Designing a minibinder against a bacterial thioesterase family protein

The starting design was a 66-residue minibinder that met its target, a bacterial thioesterase family protein or possibly one domain of it, with a helix and a strand. All the structures and binding effects here come from a prediction model, so they are plausible estimates rather than measurements.

Target: MTKTIEDTGEFAGWTTWKDEPFEFESAGPFYFRVDEEGAVAAFRVQRKHMNAGGVVHGGCLMTFADFSLFAIGHEAMEGAYGVTVAFNAEFISGALEGERLEARGDVLRKGGSLSFIRGIISGEDGRPVMNFSGTIKKRKQS

Starting design: SVRRFRFFAASPEGAGRAVLRAYRAVGRVLDDPAVRNSRISVKMYMEDDDDGSVVVTAYIYVYPYS

This is the structural model for those sequences.
């Protein structure tokens, strides 16, 4: 995946991955940065993210959580291609158009090729939106 | 109740697309009005075969609040 530093706007200076067409062109772009507390992933909810019921689409939250696994685990991946081999999520509350969502979490264990990660997507007021966990695996380029 | 989806990729290069298709299927279930007042959990995992093919399985658990 090719990392790109965003040039402008709210996420200027953050990293995104333009090489994921589904993520980038449909639900994304999503962004992450690393600060002294670790990796944080974020995006601002736009109209395209909303479902007919007026809250953020569950598939968008799933896709953002998947992105967040790789953001949280980015050091463990050491620049390798990765794939999600296991994912769990609990949908806790909805999010609204215009809201900034953030995800933070932990690498629970790093193995040779597998990293076990958990995280929470939070709304602007700090409320939990989704609790998630997953296992990501390094892949050789094919 | 539980719903199950399986997606197949002939090679590891297609595994990412199979995962994304699983996420899309989950999204369609979550948009169903019949499940709006339910707690929802998702589990997904991937299995490799010796020939390089990949199967992605997603389980969507829908629990009523009462």
């Amino acid at each position: 995946m090719t990392k790109t530093i965003e040039d402008t706007g709210e996420f200027a200076g953050w990293t995104t991955w333009k090489d994921e067409p589904f993520e980038f062109e449909s639900a994304g772009p999503f962004y992450f940065r690393v600060d002294e507390e670790g990796a944080v992933a974020a995006f601002r909810v736009q109209r395209k993210h909303m479902n007919a019921g007026g809250v953020v689409h569950g598939g968008c939250l799933m896709t953002f959580a998947d992105f967040s696994l790789f953001a949280i685990g980015h050091e463990a991946m050491e620049g390798a291609y990765g794939v999600t081999v296991a994912f769990n999520a609990e949908f806790i509350s909805g999010a609204l158009e215009g809201e900034r969502l953030e995800a933070r979490g932990d690498v629970l264990r790093k193995g040779g090729s597998l990293s076990f990660i958990r995280g929470i997507i939070s709304g602007e007021d700090g409320r939990p939106v989704m609790n998630f966990s997953g296992t990501i695996k390094k892949r050789k380029q094919s | 109740s539980v719903r199950r989806f399986r997606f197949f990729a002939a090679s590891p290069e297609g595994a990412g697309r199979a995962v994304l298709r699983a996420y899309r299927a989950v999204g369609r279930v979550l948009d169903d009005p019949a499940v709006r007042n339910s707690r929802i959990s998702v589990k997904m995992y991937m299995e490799d075969d010796d020939d390089g093919s990949v199967v992605v399985t997603a389980y969507i658990y829908v629990y009523p609040y009462s």

The binder's second strand paired with a target strand: I40, V42, M44 and M46 formed backbone hydrogen bonds with the target's F91, A89, F87 and V85, respectively. On the binder's first helix, Y23 lay against the target's M62 and T63 and hydrogen-bonded to D66, while V26 also touched M62. Further along, L30 rested on the target's G58 and F91, and D31 met N51 and hydrogen-bonded to H57.

1. The first variant combined A15V and Y23H, and its predicted effect was negative relative to the start. Both replacements were in the first helix, where A15 had no lasting target contact. The model could not place this variant reliably. Histidine, smaller and more polar than tyrosine, may have covered the target's M62 poorly, though A15V could also have contributed.

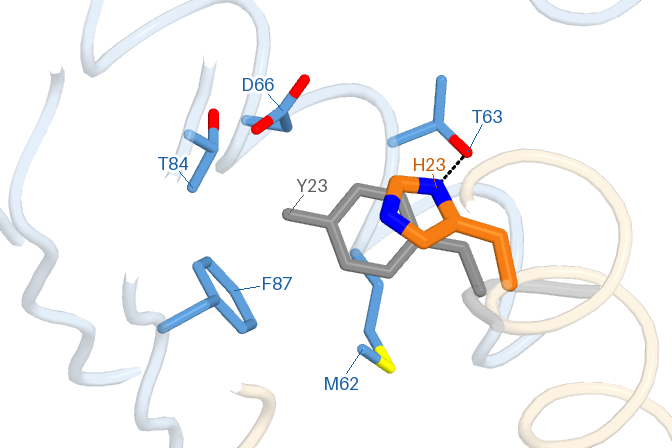
Y23H beside the target's M62, T63 and D66, with the old side chain in gray, the new one in orange and target residues in blue. Dashes in these pictures mark polar contacts in a single prediction; the text follows the consensus of the predictions, so the two can differ.

2. D31Y with V42Y was predicted to impair binding. No dependable pose emerged. The helix lost the carboxylate that had bonded to the target's H57, and the strand gained a bulky ring where valine had fitted against M62 and F91. Either could have been disruptive.

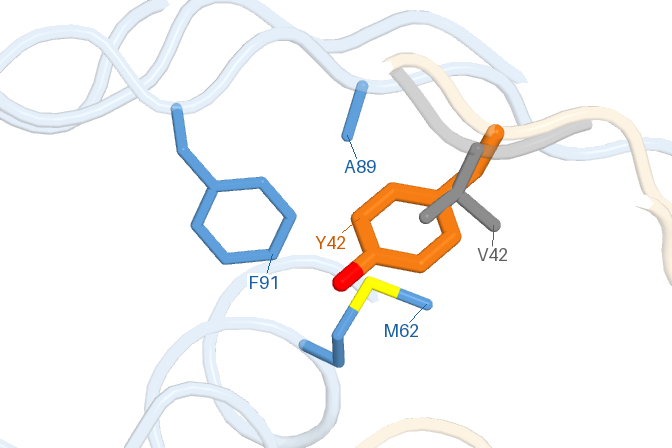
V42Y near the target's M62, A89 and F91, with the variant overlaid on the earlier design's pose.

3. For M44Y and M46S, both in the pairing strand, the predicted effect was negative. The binder's position became uncertain. The methionines had covered the target's F87, V83 and V85, a nonpolar surface that a stiff tyrosine and a small, polar serine might suit less well.

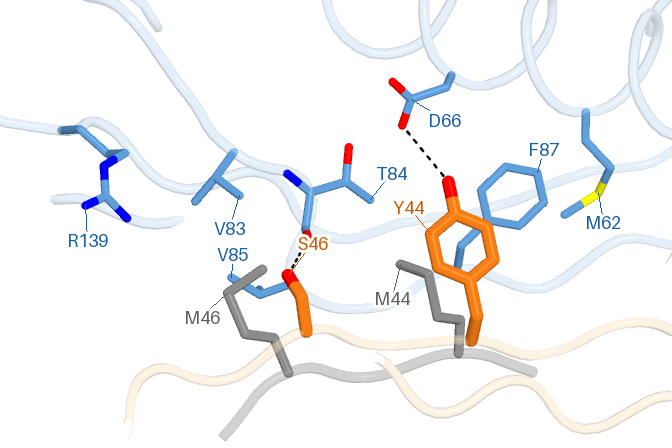
M44Y and M46S with the target's V83, V85 and F87.

4. L20R plus L30R was predicted to improve binding greatly. On the helix, R20 lay against the target's F22, which leucine had only grazed. R30 kept the contact with F91 and added a hydrogen bond to the target's V56 backbone, while the binder's D31 gained one to the G58 backbone. Arginine can offer both a greasy stem and a hydrogen-bonding tip, which may explain the gain. The pair was kept, giving the best design so far.

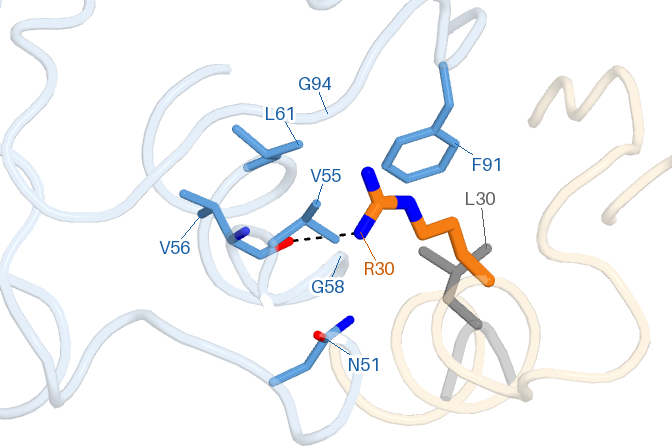
L30R among the target's V56, G58 and F91.

5. D49N, on the second strand, had a positive predicted effect. Neither side chain made a persistent contact with the target, so the contacts do not explain the benefit of removing this negative charge. N49 was carried forward alongside both arginines.

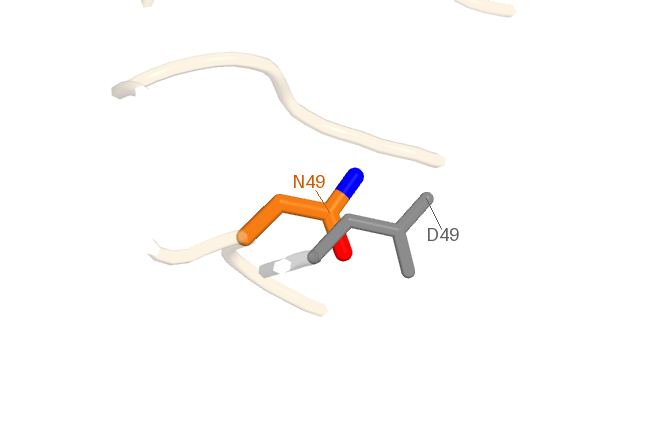
D49N, with no target residue near enough to be drawn.

6. Restoring the leucines with R20L and R30L was predicted to impair binding severely. L20 still touched the target's F22 but not E23, which R20 had reached in the best design so far. L30 returned to G58 and F91, and the bonds to the target's V56 and G58 backbone disappeared. Nonpolar contact alone apparently could not substitute for the arginine pair.

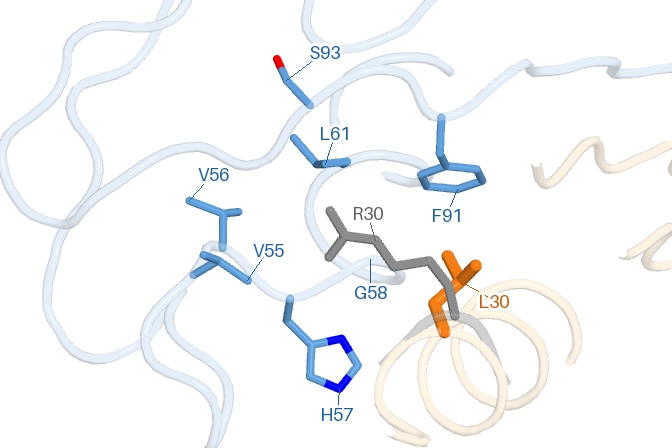
R30L near the target's V56, G58 and F91.

7. The predicted effect of R20A with R30L was strongly negative. This time the model found no convincing arrangement. Alanine was probably too short to reach the target's F22 and E23, and leucine's side chain could not hydrogen-bond to V56.

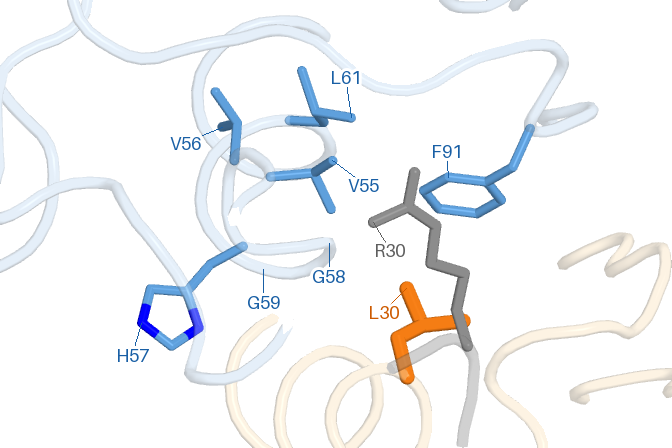
R30L with the target's V56, H57, G58 and F91.

8. I40S and S41G together were predicted to impair binding. S40 preserved the strand's backbone bond to the target's F91 but lost isoleucine's packing against it. G41 only brushed A89 and E90, whereas serine had rested on E90. Reduced side-chain contact may have mattered, as may glycine's tendency to loosen strands.

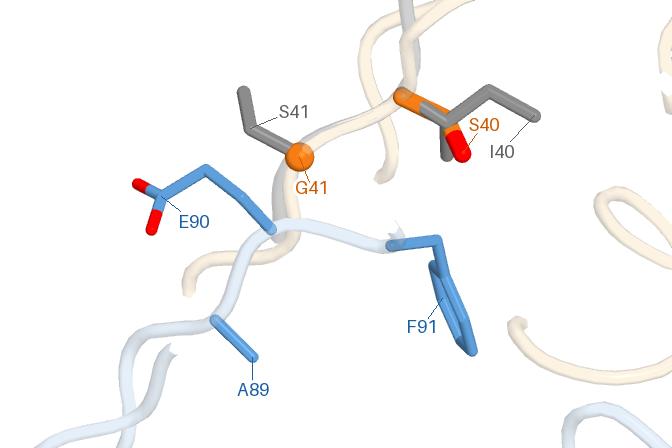
I40S and S41G opposite the target's A89, E90 and F91.

9. K43Q left predicted binding essentially unchanged. Both lysine and glutamine merely skimmed the target's F87 and N88, suggesting that the charge at this strand position mattered little. The replacement was not kept.

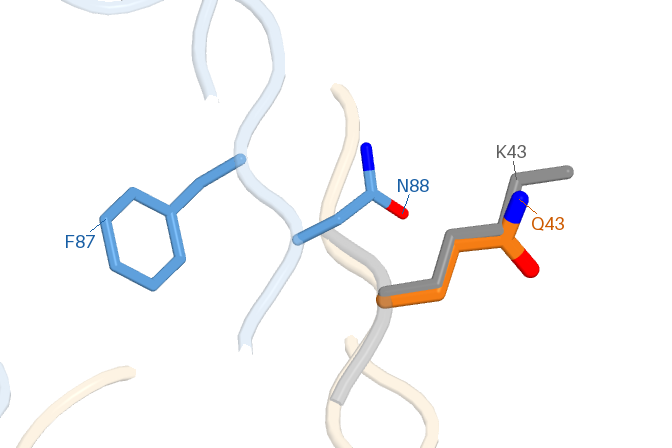
K43Q beside the target's F87 and N88.

10. With R20Y and R30D, the predicted effect was sharply negative. The complex could not be modelled with confidence. Aspartate cannot donate the hydrogen bond that R30 had presumably offered the target's V56 backbone, and tyrosine lacks a positive charge to complement E23.

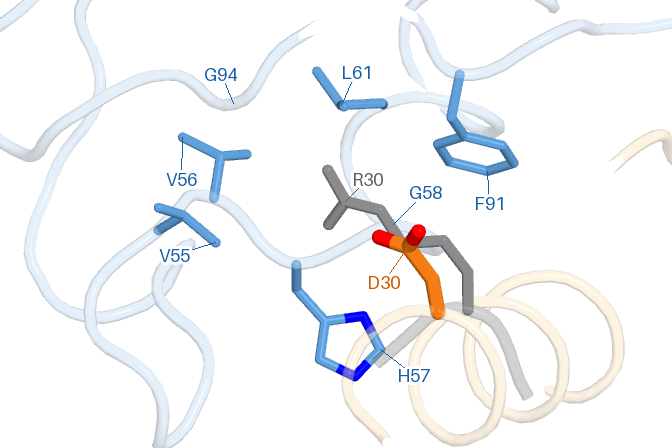
R30D near the target's V56, G58 and F91.

11. Y23A combined with S41T was predicted to impair binding substantially. Tyrosine had spanned the target's M62, D66 and F87, bonding to D66, but alanine reached only M62. T41 rested on E90 just as serine had, so the shrunken helix side chain is the likelier cause. A new salt bridge from the binder's D48 to the target's R139 did not make up the loss.

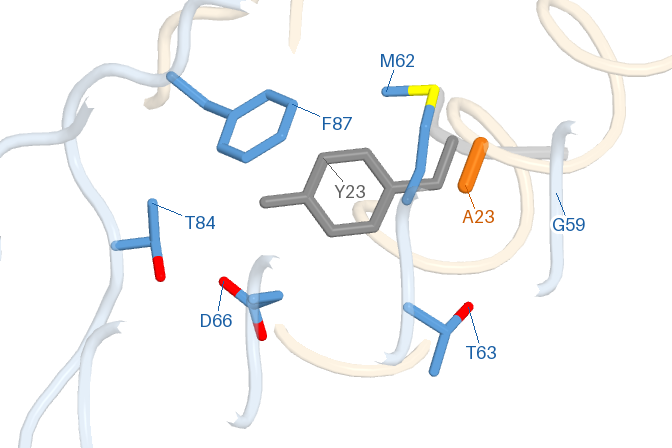
Y23A facing the target's M62, D66 and F87.

12. The strand replacements S41K and V42Q had a large negative predicted effect. No trustworthy pose was found. Lysine might have suited the target's acidic E90, but glutamine put a polar group where valine had met M62 and F91. As with the earlier tyrosine, a second replacement obscured the role of position 42.

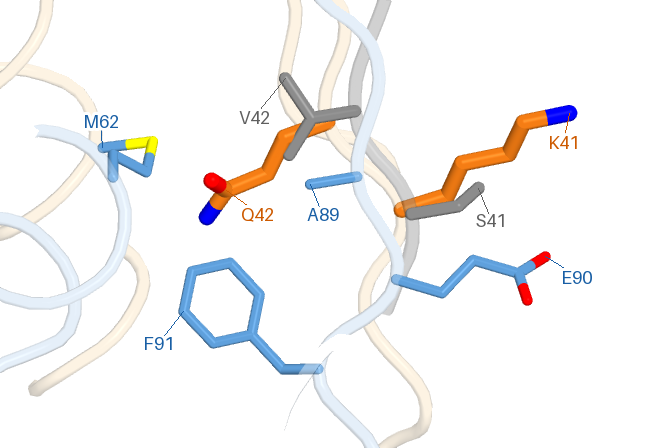
V42Q and S41K with the target's M62, A89, E90 and F91.

13. R20A with D31N was predicted to impair binding heavily. The binder's placement was again unresolved. D31 had hydrogen-bonded to the target's N51, H57 and G58 backbone, and asparagine, though similar in shape, is uncharged and a weaker acceptor. Losing R20's contacts with F22 and E23 could also have been responsible.

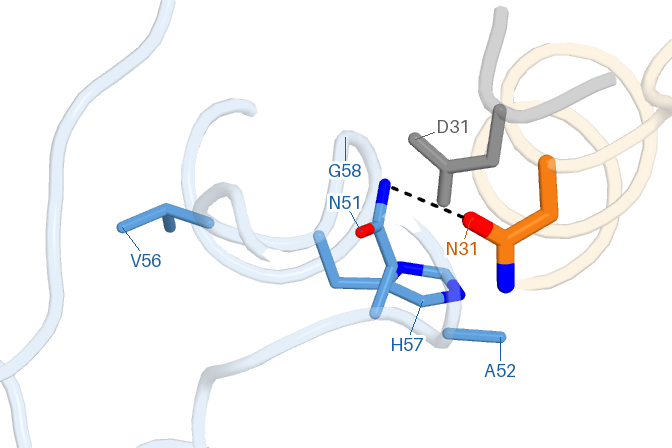
D31N next to the target's N51, H57 and G58.

14. On its own, D48R had a strongly negative predicted effect. The strand's aspartate had lightly touched the target's K137, while arginine made no stable contact. So small a contact change explains little, although placing a positive charge near K137 and R139 may have caused repulsion.

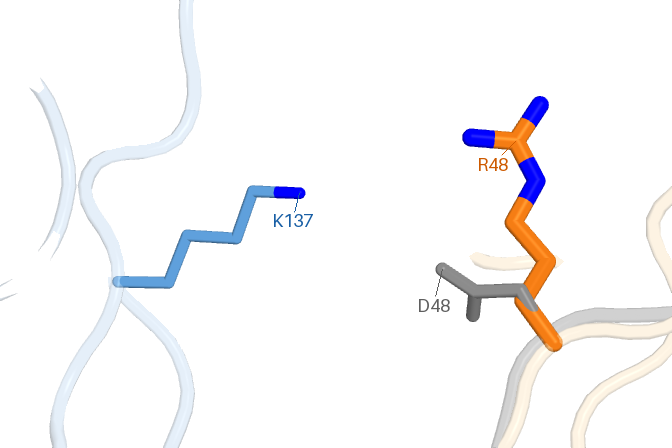
D48R and the target's K137.

15. V19M together with Y23M was predicted to improve binding. On the helix, M19 settled against the target's T84 and V85, where valine had hardly reached T84. M23 retained tyrosine's contacts with M62, D66 and F87 without its hydrogen bond. Long, flexible side chains may have fitted this surface better, though their separate contributions are unknown. Both joined the best design so far.

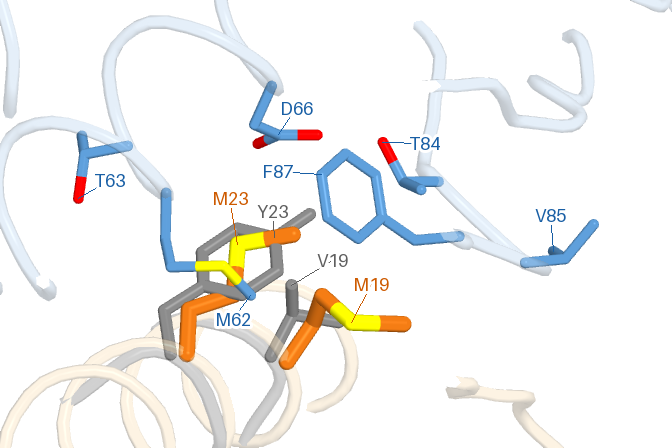
Y23M and V19M against the target's M62, D66, T84, V85 and F87.

16. For E13D and A34E, the predicted effect was neutral. D13, in the helix, gained a glancing contact with the target's S142, and loop position 34 had no consistent target contact before or after. Both seemed peripheral, and neither was retained.

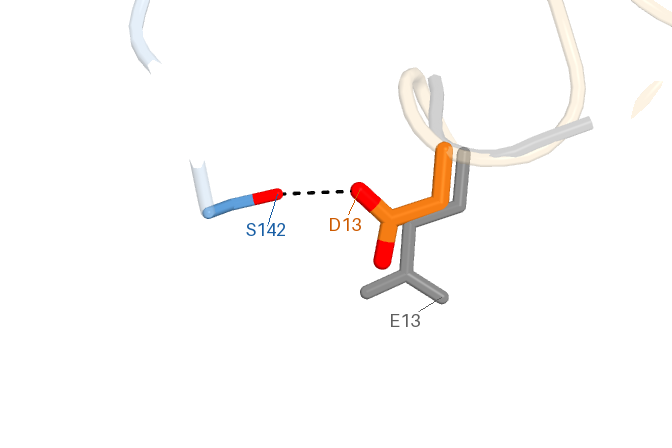
E13D near the target's S142.

17. M44L made no appreciable difference to predicted binding. Leucine kept the backbone bond and packing with the target's F87 and also touched M62. Nearby, the binder's V26 picked up F91, while V42 traded F91 for M62 and F87. The nonpolar contacts seemed to rearrange without net benefit, and methionine stayed.

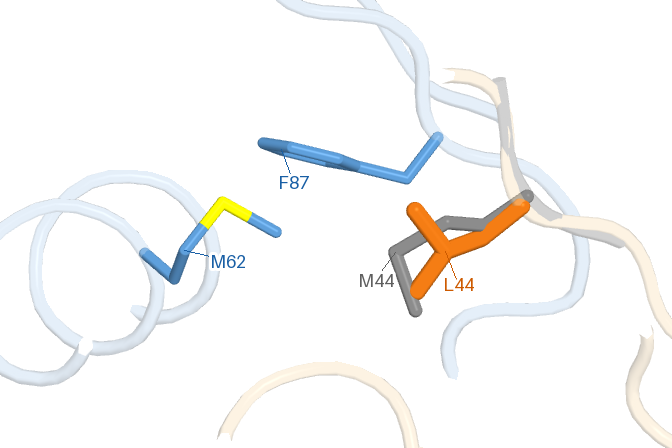
M44L beside the target's M62 and F87.

The best design overall was variant 15, carrying V19M, L20R, Y23M, L30R and D49N. It was predicted to bind far better than the start, with a confidently modelled interface in which R20 formed a salt bridge to the target's E23.

Final design: SVRRFRFFAASPEGAGRAMRRAMRAVGRVRDDPAVRNSRISVKMYMEDNDDGSVVVTAYIYVYPYS

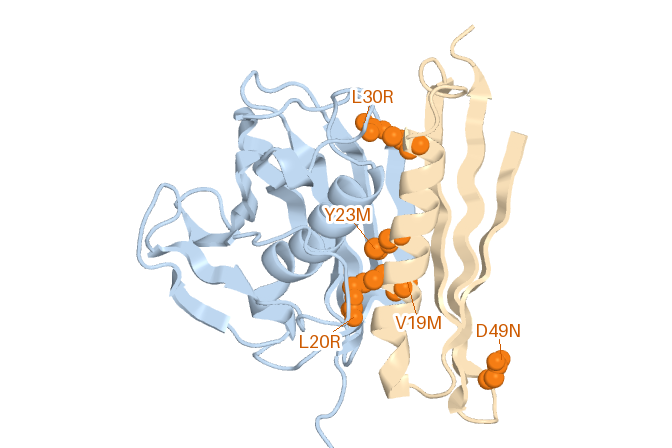
The final complex, with the target in pale blue, the binder in pale orange and side chains that differ from the start as orange spheres.

For this target, the predictions favor a strand that pairs along its V85 to F91 stretch, with nonpolar side chains at binder positions 40, 42, 44 and 46. Isoleucine at 40 and valine at 42 covered the target's F91, methionine or leucine at 44 covered F87, and methionine at 46 covered V83 and V85.

On the helix, they favor long nonpolar side chains at 19 and 23, with valine at 26, over the target's M62, T84, V85 and F87. Polar anchors completed the interface: R20 at the target's E23, R30 at its V56 backbone, and D31 at N51, H57 and G58. Asparagine was preferred to aspartate at binder position 49, for unclear reasons.

The predictions argue against arginine at 48 and against giving up the arginine pair at 20 and 30. They also disfavor alanine or histidine at 23, replacing D31, and polar or bulky aromatic residues on the strand's nonpolar face, although each of these was tested only alongside another replacement.